A minibinder against an actinomycete DNA primase

How does a small helical protein get a grip on a surface made mostly of loops and strands? That was the chemical problem posed by this site on DNA primase from Actinomycetes. Acidic, basic and hydrophobic side chains lay among exposed backbone groups, and any polar group that gives up its water at an interface needs a partner in return.

The target, possibly a single domain of the enzyme, had this sequence: MDQLGCDECGASLRLMRAGARFCSPNCRLKAHRKARRAHQLPPEMKAQRRFVRFTSRKRPITVTGRSASSTNDQTWSTHADAAASSKGEGIGYVLGAGVGCIDLDHCIRDGKVADWAQAVLDSNPNTYVEVSRSGEGLHIFGRLDEGPGRNFRDGTRAIEVYSVGRFIALTGQRFRSAPLRLAPISVPAL

The starting minibinder, 91 residues long, was: QQQQPSSLSSPEDIEKFIRFLYQNIKNYANQVLGRAGGNPAALRAAAQATYERMRAEGRPVELDDDAQFDDAFDDPQIDPADILRLLRRMR

Co-folded model of the target and the binder:
């Protein structure tokens, strides 16, 4: 029977001091690094009041846990308020006002990026990229005029492009050496 | 042959167009609603611009009274109740 667990690894804290959250200094450091990564976003995004929280089913919610919408700006918050909230499973960013995203799905296996996804990355070397929640995809954020979303699948590739009316679940897991800034994005011919 | 005006002249026509997009072209509905951002005047402008673009591209549009939001919309990121409130405020 498990009672208290380490916030990072889940190991028992039964033998630790009252109020302990971590089983070791290593786990405390890992948790601290994760929290710092969650605050590292391009300033162009952090300056916008376009943040939501979201549920396990990726339904947007406010920082207080009420229903939110990717098309109702009254339900969005600053980055600071979204980061401070414990509601839901994470922070989302509502695309728009010149910030869009290329969503590359199922493009990472065993730490290796598929050739088709690498080609898209190579066309977008100067803008923010983060790893998706599953660890198998990439989100390329950048400048993109608002327009209808586009979806492309051909059995191997899964590419979606959005620029308004949708949120993207953020991870803060910056991909490789991607910059913490936004540049115009080059959308693949679909 | 469908009756398709060159512009959407009434709130009723705008509502029919949004319902049409909602049921038939989800990405266009999301774009119109996202650009509206909860503002009725912005909704009318975004709908009108999108309608004019679709007509220029020759895409078929049907403006009929029996379209319904609750039958067609399953996007977890958008609350249908917000859309209905916005449409009422637009009138």
């Amino acid at each position: 029977m498990d009672q208290l667990g380490c916030d990072e690894c889940g190991a028992s804290l039964r033998l630790m001091r009252a109020g302990a959250r971590f089983c070791s200094p290593n786990c405390r450091l890992k948790a601290h690094r994760k929290a710092r990564r969650a605050h590292q976003l391009p300033p162009e995004m952090k300056a916008q009041r376009r943040f939501v929280r979201f549920t396990s089913r990726k339904r947007p919610i406010t920082v207080t846990g009420r229903s939110a919408s990717s098309t109702n700006d009254q339900t969005w918050s600053t980055h600071a308020d979204a980061a401070a909230s414990s509601k839901g499973e994470g922070i989302g960013y509502v695309l728009g006002a010149g910030v869009g995203c290329i969503d590359l799905d199922h493009c990472i296996r065993d730490g290796k990026v598929a050739d088709w996804a690498q080609a898209v990355l190579d066309s977008n070397p100067n803008t923010y990229v983060e790893v998706s929640r599953s660890g198998e995809g990439l989100h390329i954020f950048g400048r993109l005029d608002e327009g209808p979303g586009r979806n492309f699948r051909d059995g191997t590739r899964a590419i979606e492009v959005y620029s308004v009316g949708r949120f993207i679940a953020l991870t803060g897991q910056r991909f490789r050496s991607a910059p913490l800034r936004l540049a115009p994005i080059s959308v693949p011919a679909l | 042959q469908q009756q398709q005006p060159s512009s959407l002249s009434s709130p009723e026509d705008i509502e029919k167009f949004i319902r049409f997009l909602y049921q038939n072209i989800k990405n266009y509905a999301n774009q119109v609603l996202g650009r509206a951002g909860g503002n009725p005047a912005a909704l009318r402008a975004a709908a009108q611009a999108t309608y004019e673009r679709m007509r220029a591209e020759g895409r078929p549009v049907e403006l009929d009274d029996d379209a319904q939001f609750d039958d067609a919309f399953d996007d977890p990121q958008i609350d249908p109740a917000d859309i209905l409130r916005l449409l009422r405020r637009m009138r």

Structures and outcomes alike were inferred from computed models of the interface, and none was measured. Each candidate was made from, and compared with, the best design up to that point, which I'll call the parent.

1. Let's talk about Y28Q. It was predicted to hurt binding, and the parent stayed. On the binder's second helix, Y28 had rested against target P148, a familiar pairing of an aromatic ring with proline. With glutamine, the binder could not be placed reliably, so I can only infer that a flexible, polar side chain was a poor substitute for the ring.

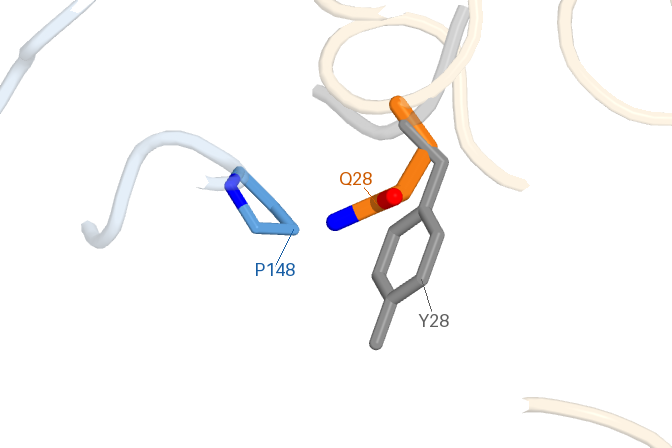
Y28Q is laid onto the parent's pose near target P148, with the old side chain in gray, the new one in orange and the target in blue. Dashes in these pictures mark polar contacts in a single prediction; the description keeps to bonds found in a majority of the models.

2. Following D82E, the binder was expected to bind more weakly, and the mutation was dropped. D82, on the binder's fourth helix, had only grazed target S69 and N72. Glutamate kept the charge and added a methylene, yet left the binding pose uncertain. Such light contacts did not explain the loss.

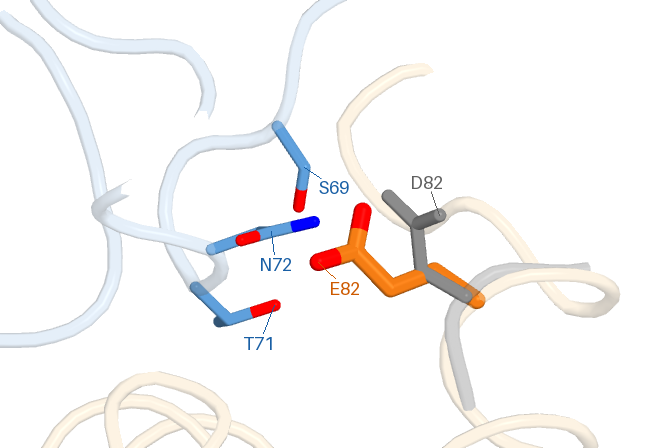
D82E is laid onto the parent's pose beside target S69, T71 and N72.

3. The G37R mutation boosted predicted affinity, and this candidate became the parent. The glycine, in a binder loop, had scarcely reached target T71 and D73. Arginine lay against target D73 and W76 and formed a salt bridge with D73. It also came close to the positive charge of target R50, but the new packing and ion pair apparently outweighed that repulsion.

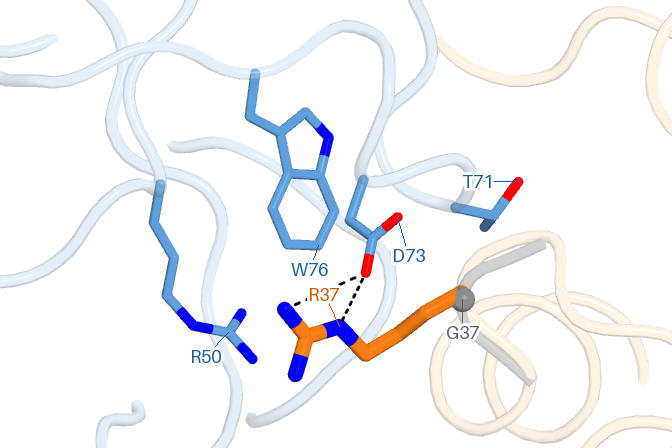
G37R is shown with target R50, T71, D73 and W76.

4. The binder was changed by N30H. What followed was a large enhancement of predicted binding, and H30 was carried forward with R37. At this second-helix position, histidine preserved asparagine's hydrogen bond to the backbone of target G165 and added packing against target R166. Elsewhere, binder N27 gained a hydrogen bond to R166, binder Q77 gained a backbone-to-backbone hydrogen bond with target S70, and binder I78 settled against target T71. The ring may have helped seat the whole interface.

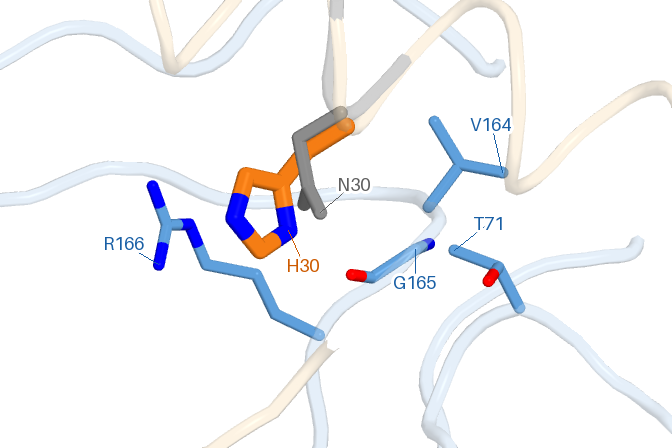
N30H is shown with target T71, V164, G165 and R166.

5. For Q77N, the affinity prediction pointed sharply down, and the parent stayed. In this binder loop, asparagine still hydrogen-bonded to target S70 and the backbone of target F167, and still touched target R166. But it traded packing on F167 for packing on S70 and lost the backbone-to-backbone bond with S70. Binder H30 also lost its bond to target G165, and a new salt bridge from binder D74 to target R59 did not compensate. Glutamine's extra reach probably let these neighboring contacts coexist.

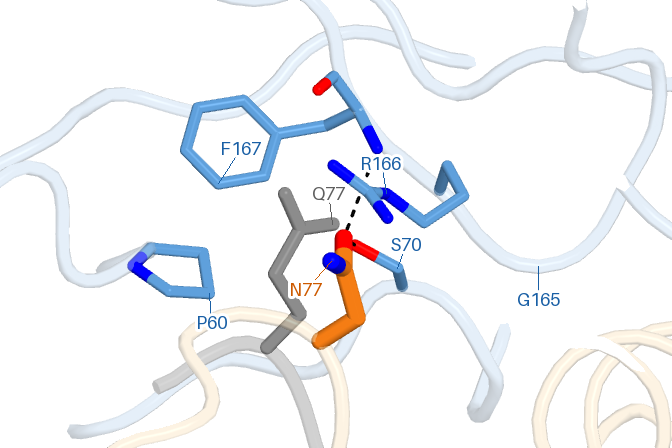
Q77N is shown with target P60, S70, G165, R166 and F167.

6. Let's talk about G34L. It badly hurt modelled binding and was set aside. G34, on the binder's second helix, had just brushed target T71, V164 and G165. With leucine, no dependable complex emerged. A glycine with little contact can look like spare room, but here it may have been what allowed the helix to approach so closely.

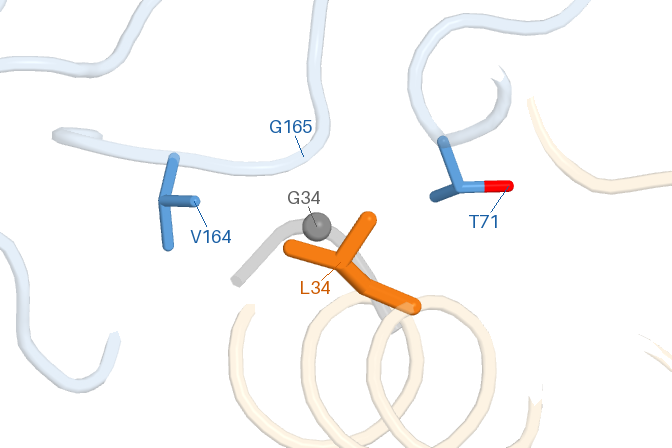
G34L is shown with target T71, V164 and G165.

7. Following G34H, the binder was predicted to bind far more weakly, so glycine remained. Histidine offered a flat, polar ring to the same patch around target T71, V164 and G165, and again the pose was unresolved. Since chemically different side chains fared alike, bulk was the likeliest cause.

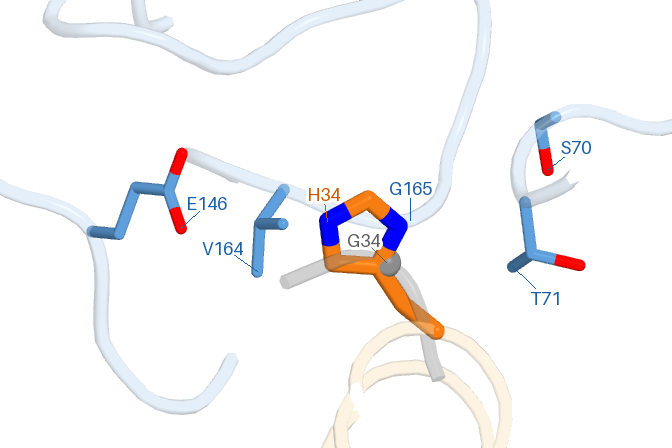
G34H is shown with target S70, T71, E146, V164 and G165.

8. The R35M mutation severely compromised computed affinity and was not kept. R35, on the binder's second helix, had formed a salt bridge with target E146. Methionine gave that up and lay against target G147 and V164 instead. The hydrophobic contact apparently could not make up for depriving the carboxylate of its partner.

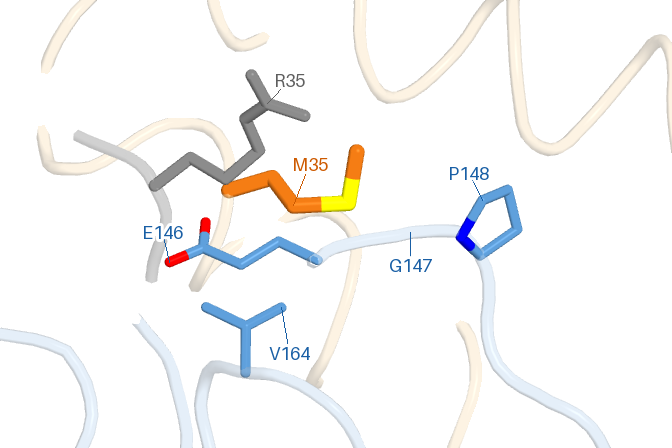
R35M is shown with target E146, G147, P148 and V164.

9. The binder was changed by L33A. The predicted result was impaired binding, and leucine stayed. Alanine at this second-helix position still touched target T71, and binder R53 gained contact with target P148. However, the hydrogen bonds from binder N27 to target R166 and from binder H30 to target G165 disappeared, as did binder I78's packing on T71. Leucine's larger side chain may have braced the helix in a position that suited those neighbors.

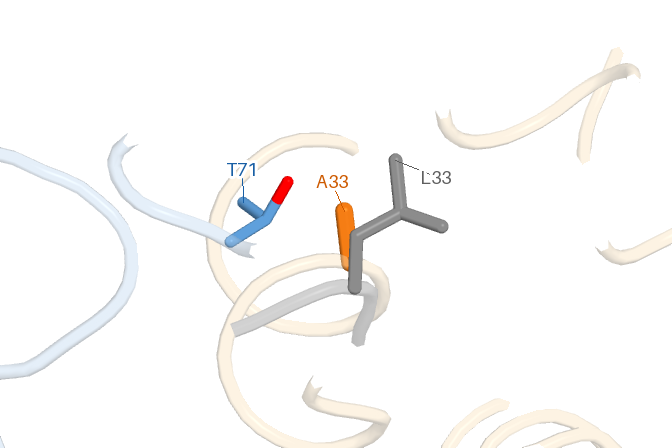
L33A is shown with target T71.

10. With D82L, expected affinity went a long way down, and the parent was unchanged. Replacing the binder's aspartate near target S69 and N72 with a hydrophobic side chain left no trustworthy pose. Taken with D82E, this suggested that both short length and polarity mattered here, although the parent's faint contacts did not account for so large an effect.

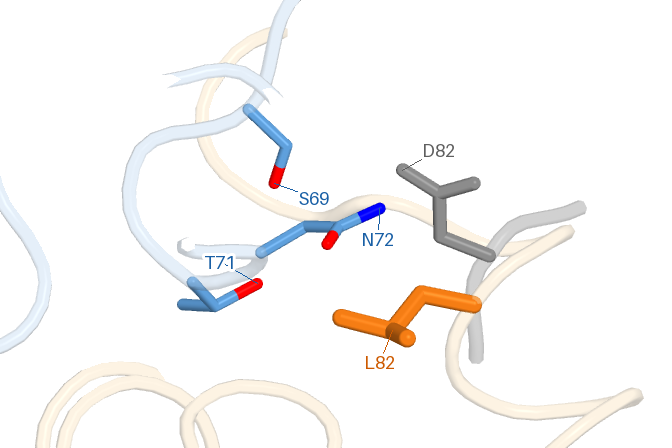
D82L is laid onto the parent's pose beside target S69, T71 and N72.

11. Let's talk about R35D. It was predicted to hurt binding greatly and was discarded. Where the binder's arginine had paired with target E146, aspartate put one negative charge beside another. Turning an attraction into a repulsion was the natural explanation.

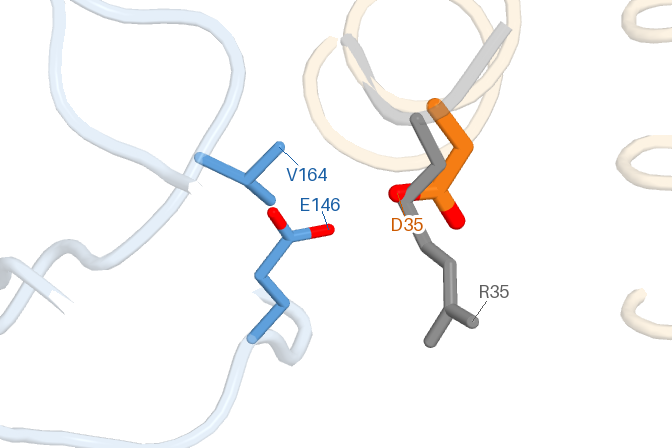
R35D is shown with target E146 and V164.

12. Following N27Y, modelled binding was much weaker, and asparagine was retained. From the binder's second helix, N27 had nestled against target G149 and hydrogen-bonded to its backbone, as well as to target N151 and R166. The tyrosine candidate could not be positioned with confidence. A compact amide can donate and accept hydrogen bonds in a small space, and a long aromatic side chain probably could not reproduce that geometry.

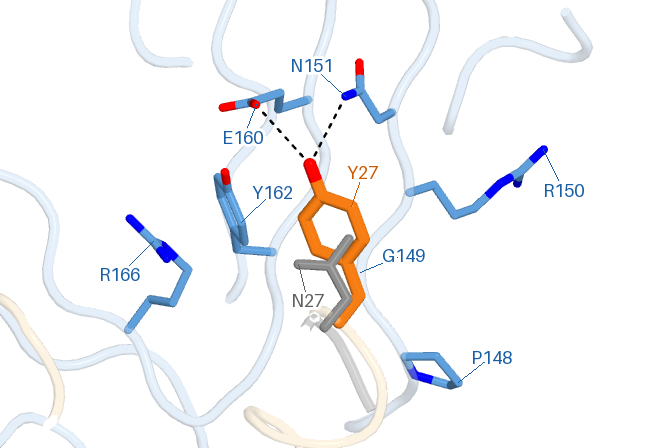
N27Y is shown with target residues including G149, N151, Y162 and R166.

13. The R35N mutation compromised predicted affinity, so arginine stayed. The binder's salt bridge with target E146 became a hydrogen bond to the same residue. The setback was smaller than with methionine or aspartate, which suggested an order of preference in this parent: a positive charge first, a neutral hydrogen-bond donor next, and a hydrophobic or acidic side chain well behind.

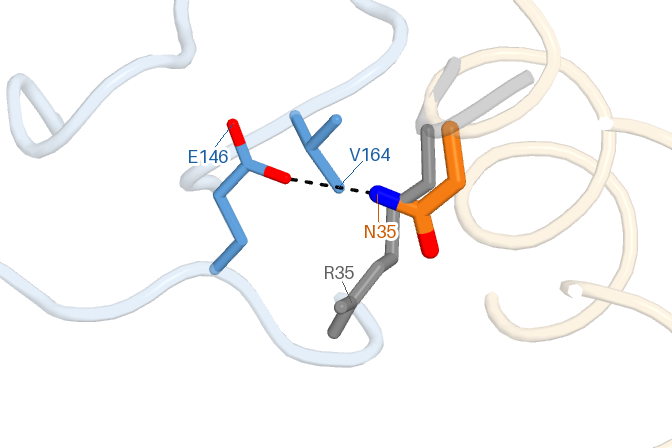
R35N is shown with target E146 and V164.

14. The binder was changed by L33R. What followed was a severe impairment of computed binding, and the mutation was dropped. Leucine had leaned on target T71, whereas arginine yielded no convincing arrangement of the two proteins. If alanine had been too small for this spot, arginine was plausibly too long, or its charge too costly to bury.

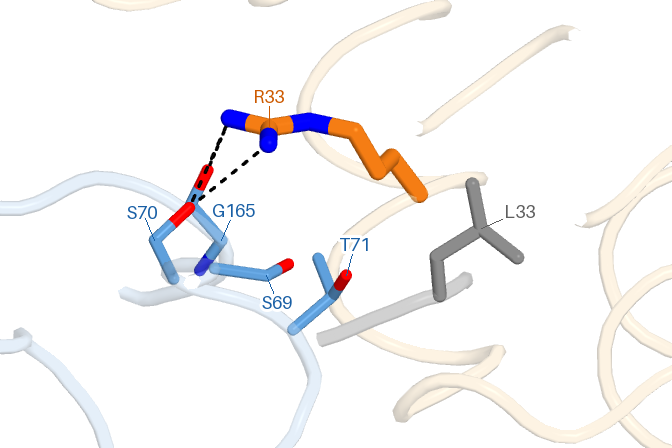
L33R is shown with target S69, S70, T71 and G165.

15. For R37E, the affinity prediction came back down, and the parent held. Glutamate in this binder loop kept the packing against target D73 and W76 but reversed the electrostatics, forming a salt bridge with target R50 while sitting near the negative D73. Either charge thus met both an attraction and a repulsion, and pairing with D73 appeared to be the better bargain.

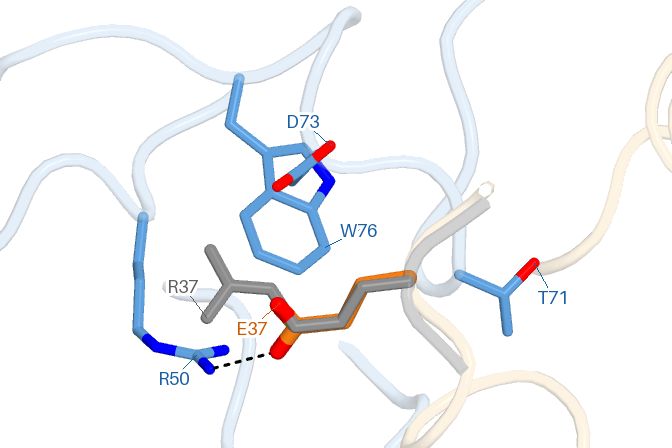
R37E is shown with target R50, T71, D73 and W76.

16. Let's talk about Q31W. It helped predicted binding, and this candidate became the parent. On the binder's second helix, tryptophan covered the same target residues as glutamine had, G147, P148 and V164. Its broad indole ring probably matched that largely nonpolar patch better than an amide did. The gain came even though binder R35 lost its salt bridge with target E146 and binder I78 lost contact with target T71.

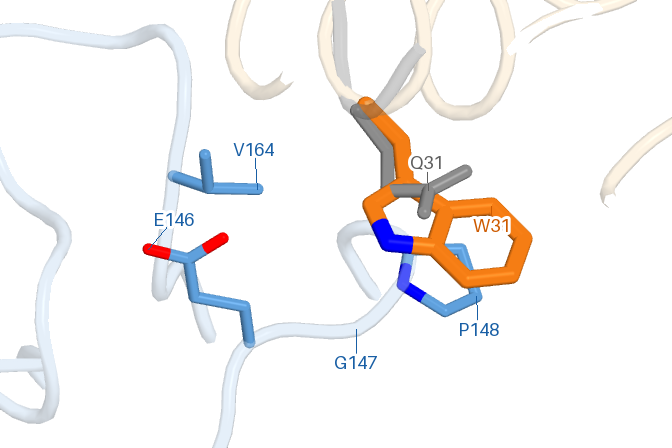
Q31W is shown with target E146, G147, P148 and V164.

17. Following E62R, the binder was expected to bind about as strongly as before, and the parent was kept. Neither side chain in this binder loop made a lasting contact with the target, which probably explained why reversing the charge mattered so little. Binder I78 regained its packing against target T71 without any evident benefit.

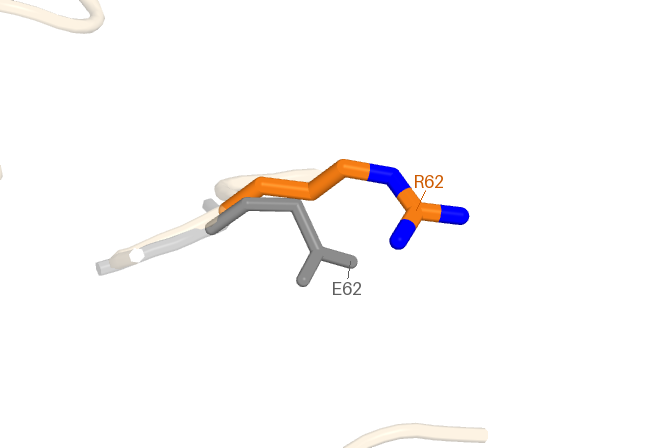
E62R is shown with no target residue near enough to draw.

The best design overall was N30H+Q31W+G37R. It was predicted to bind far better than the starting design, and its interface was modelled with confidence.

Its sequence was: QQQQPSSLSSPEDIEKFIRFLYQNIKNYAHWVLGRARGNPAALRAAAQATYERMRAEGRPVELDDDAQFDDAFDDPQIDPADILRLLRRMR

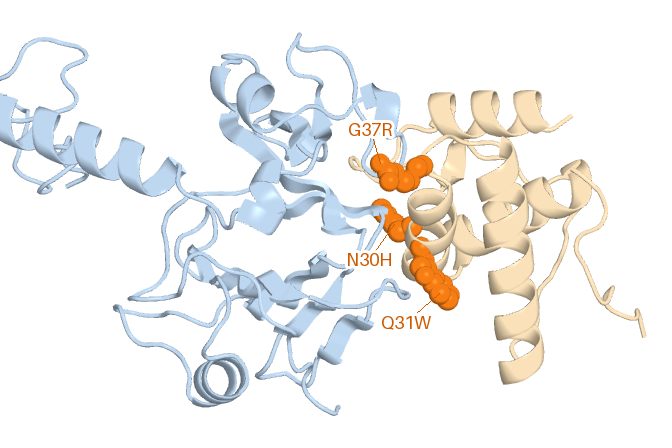
The final complex is shown with the target in pale blue, the binder in pale orange and the side chains of N30H+Q31W+G37R as orange spheres.

So what did this target want? Along the binder's second helix, the predictions favored a compact amide at 27 for target G149, N151 and R166, and a histidine at 30 that bonded to target G165 while packing on R166. They favored aromatic rings at 28 and 31 around target P148, leucine at 33 against target T71, and glycine at 34. Arginine was the best residue tried at 35, although its salt bridge with target E146 was absent once W31 arrived.

Beyond that helix, they favored arginine at binder position 37, against target D73 and W76, and glutamine at 77, spanning target S70, R166 and F167. Aspartate was preferred at 82, and in the final model it hydrogen-bonded to target N72. That model also had binder G38 bonded backbone to backbone with target T71 and binder P76 against target R59, though neither position was varied.

What the predictions disfavored in the binder was bulk at 27 or 34, loss of the ring at 28, shortening at 33 or 77, a positive charge at 33, acids at 35 or 37, and a longer or hydrophobic side chain at 82. Each predicted gain came from a larger side chain that kept or extended its position's packing, with chemistry suited to the target surface opposite.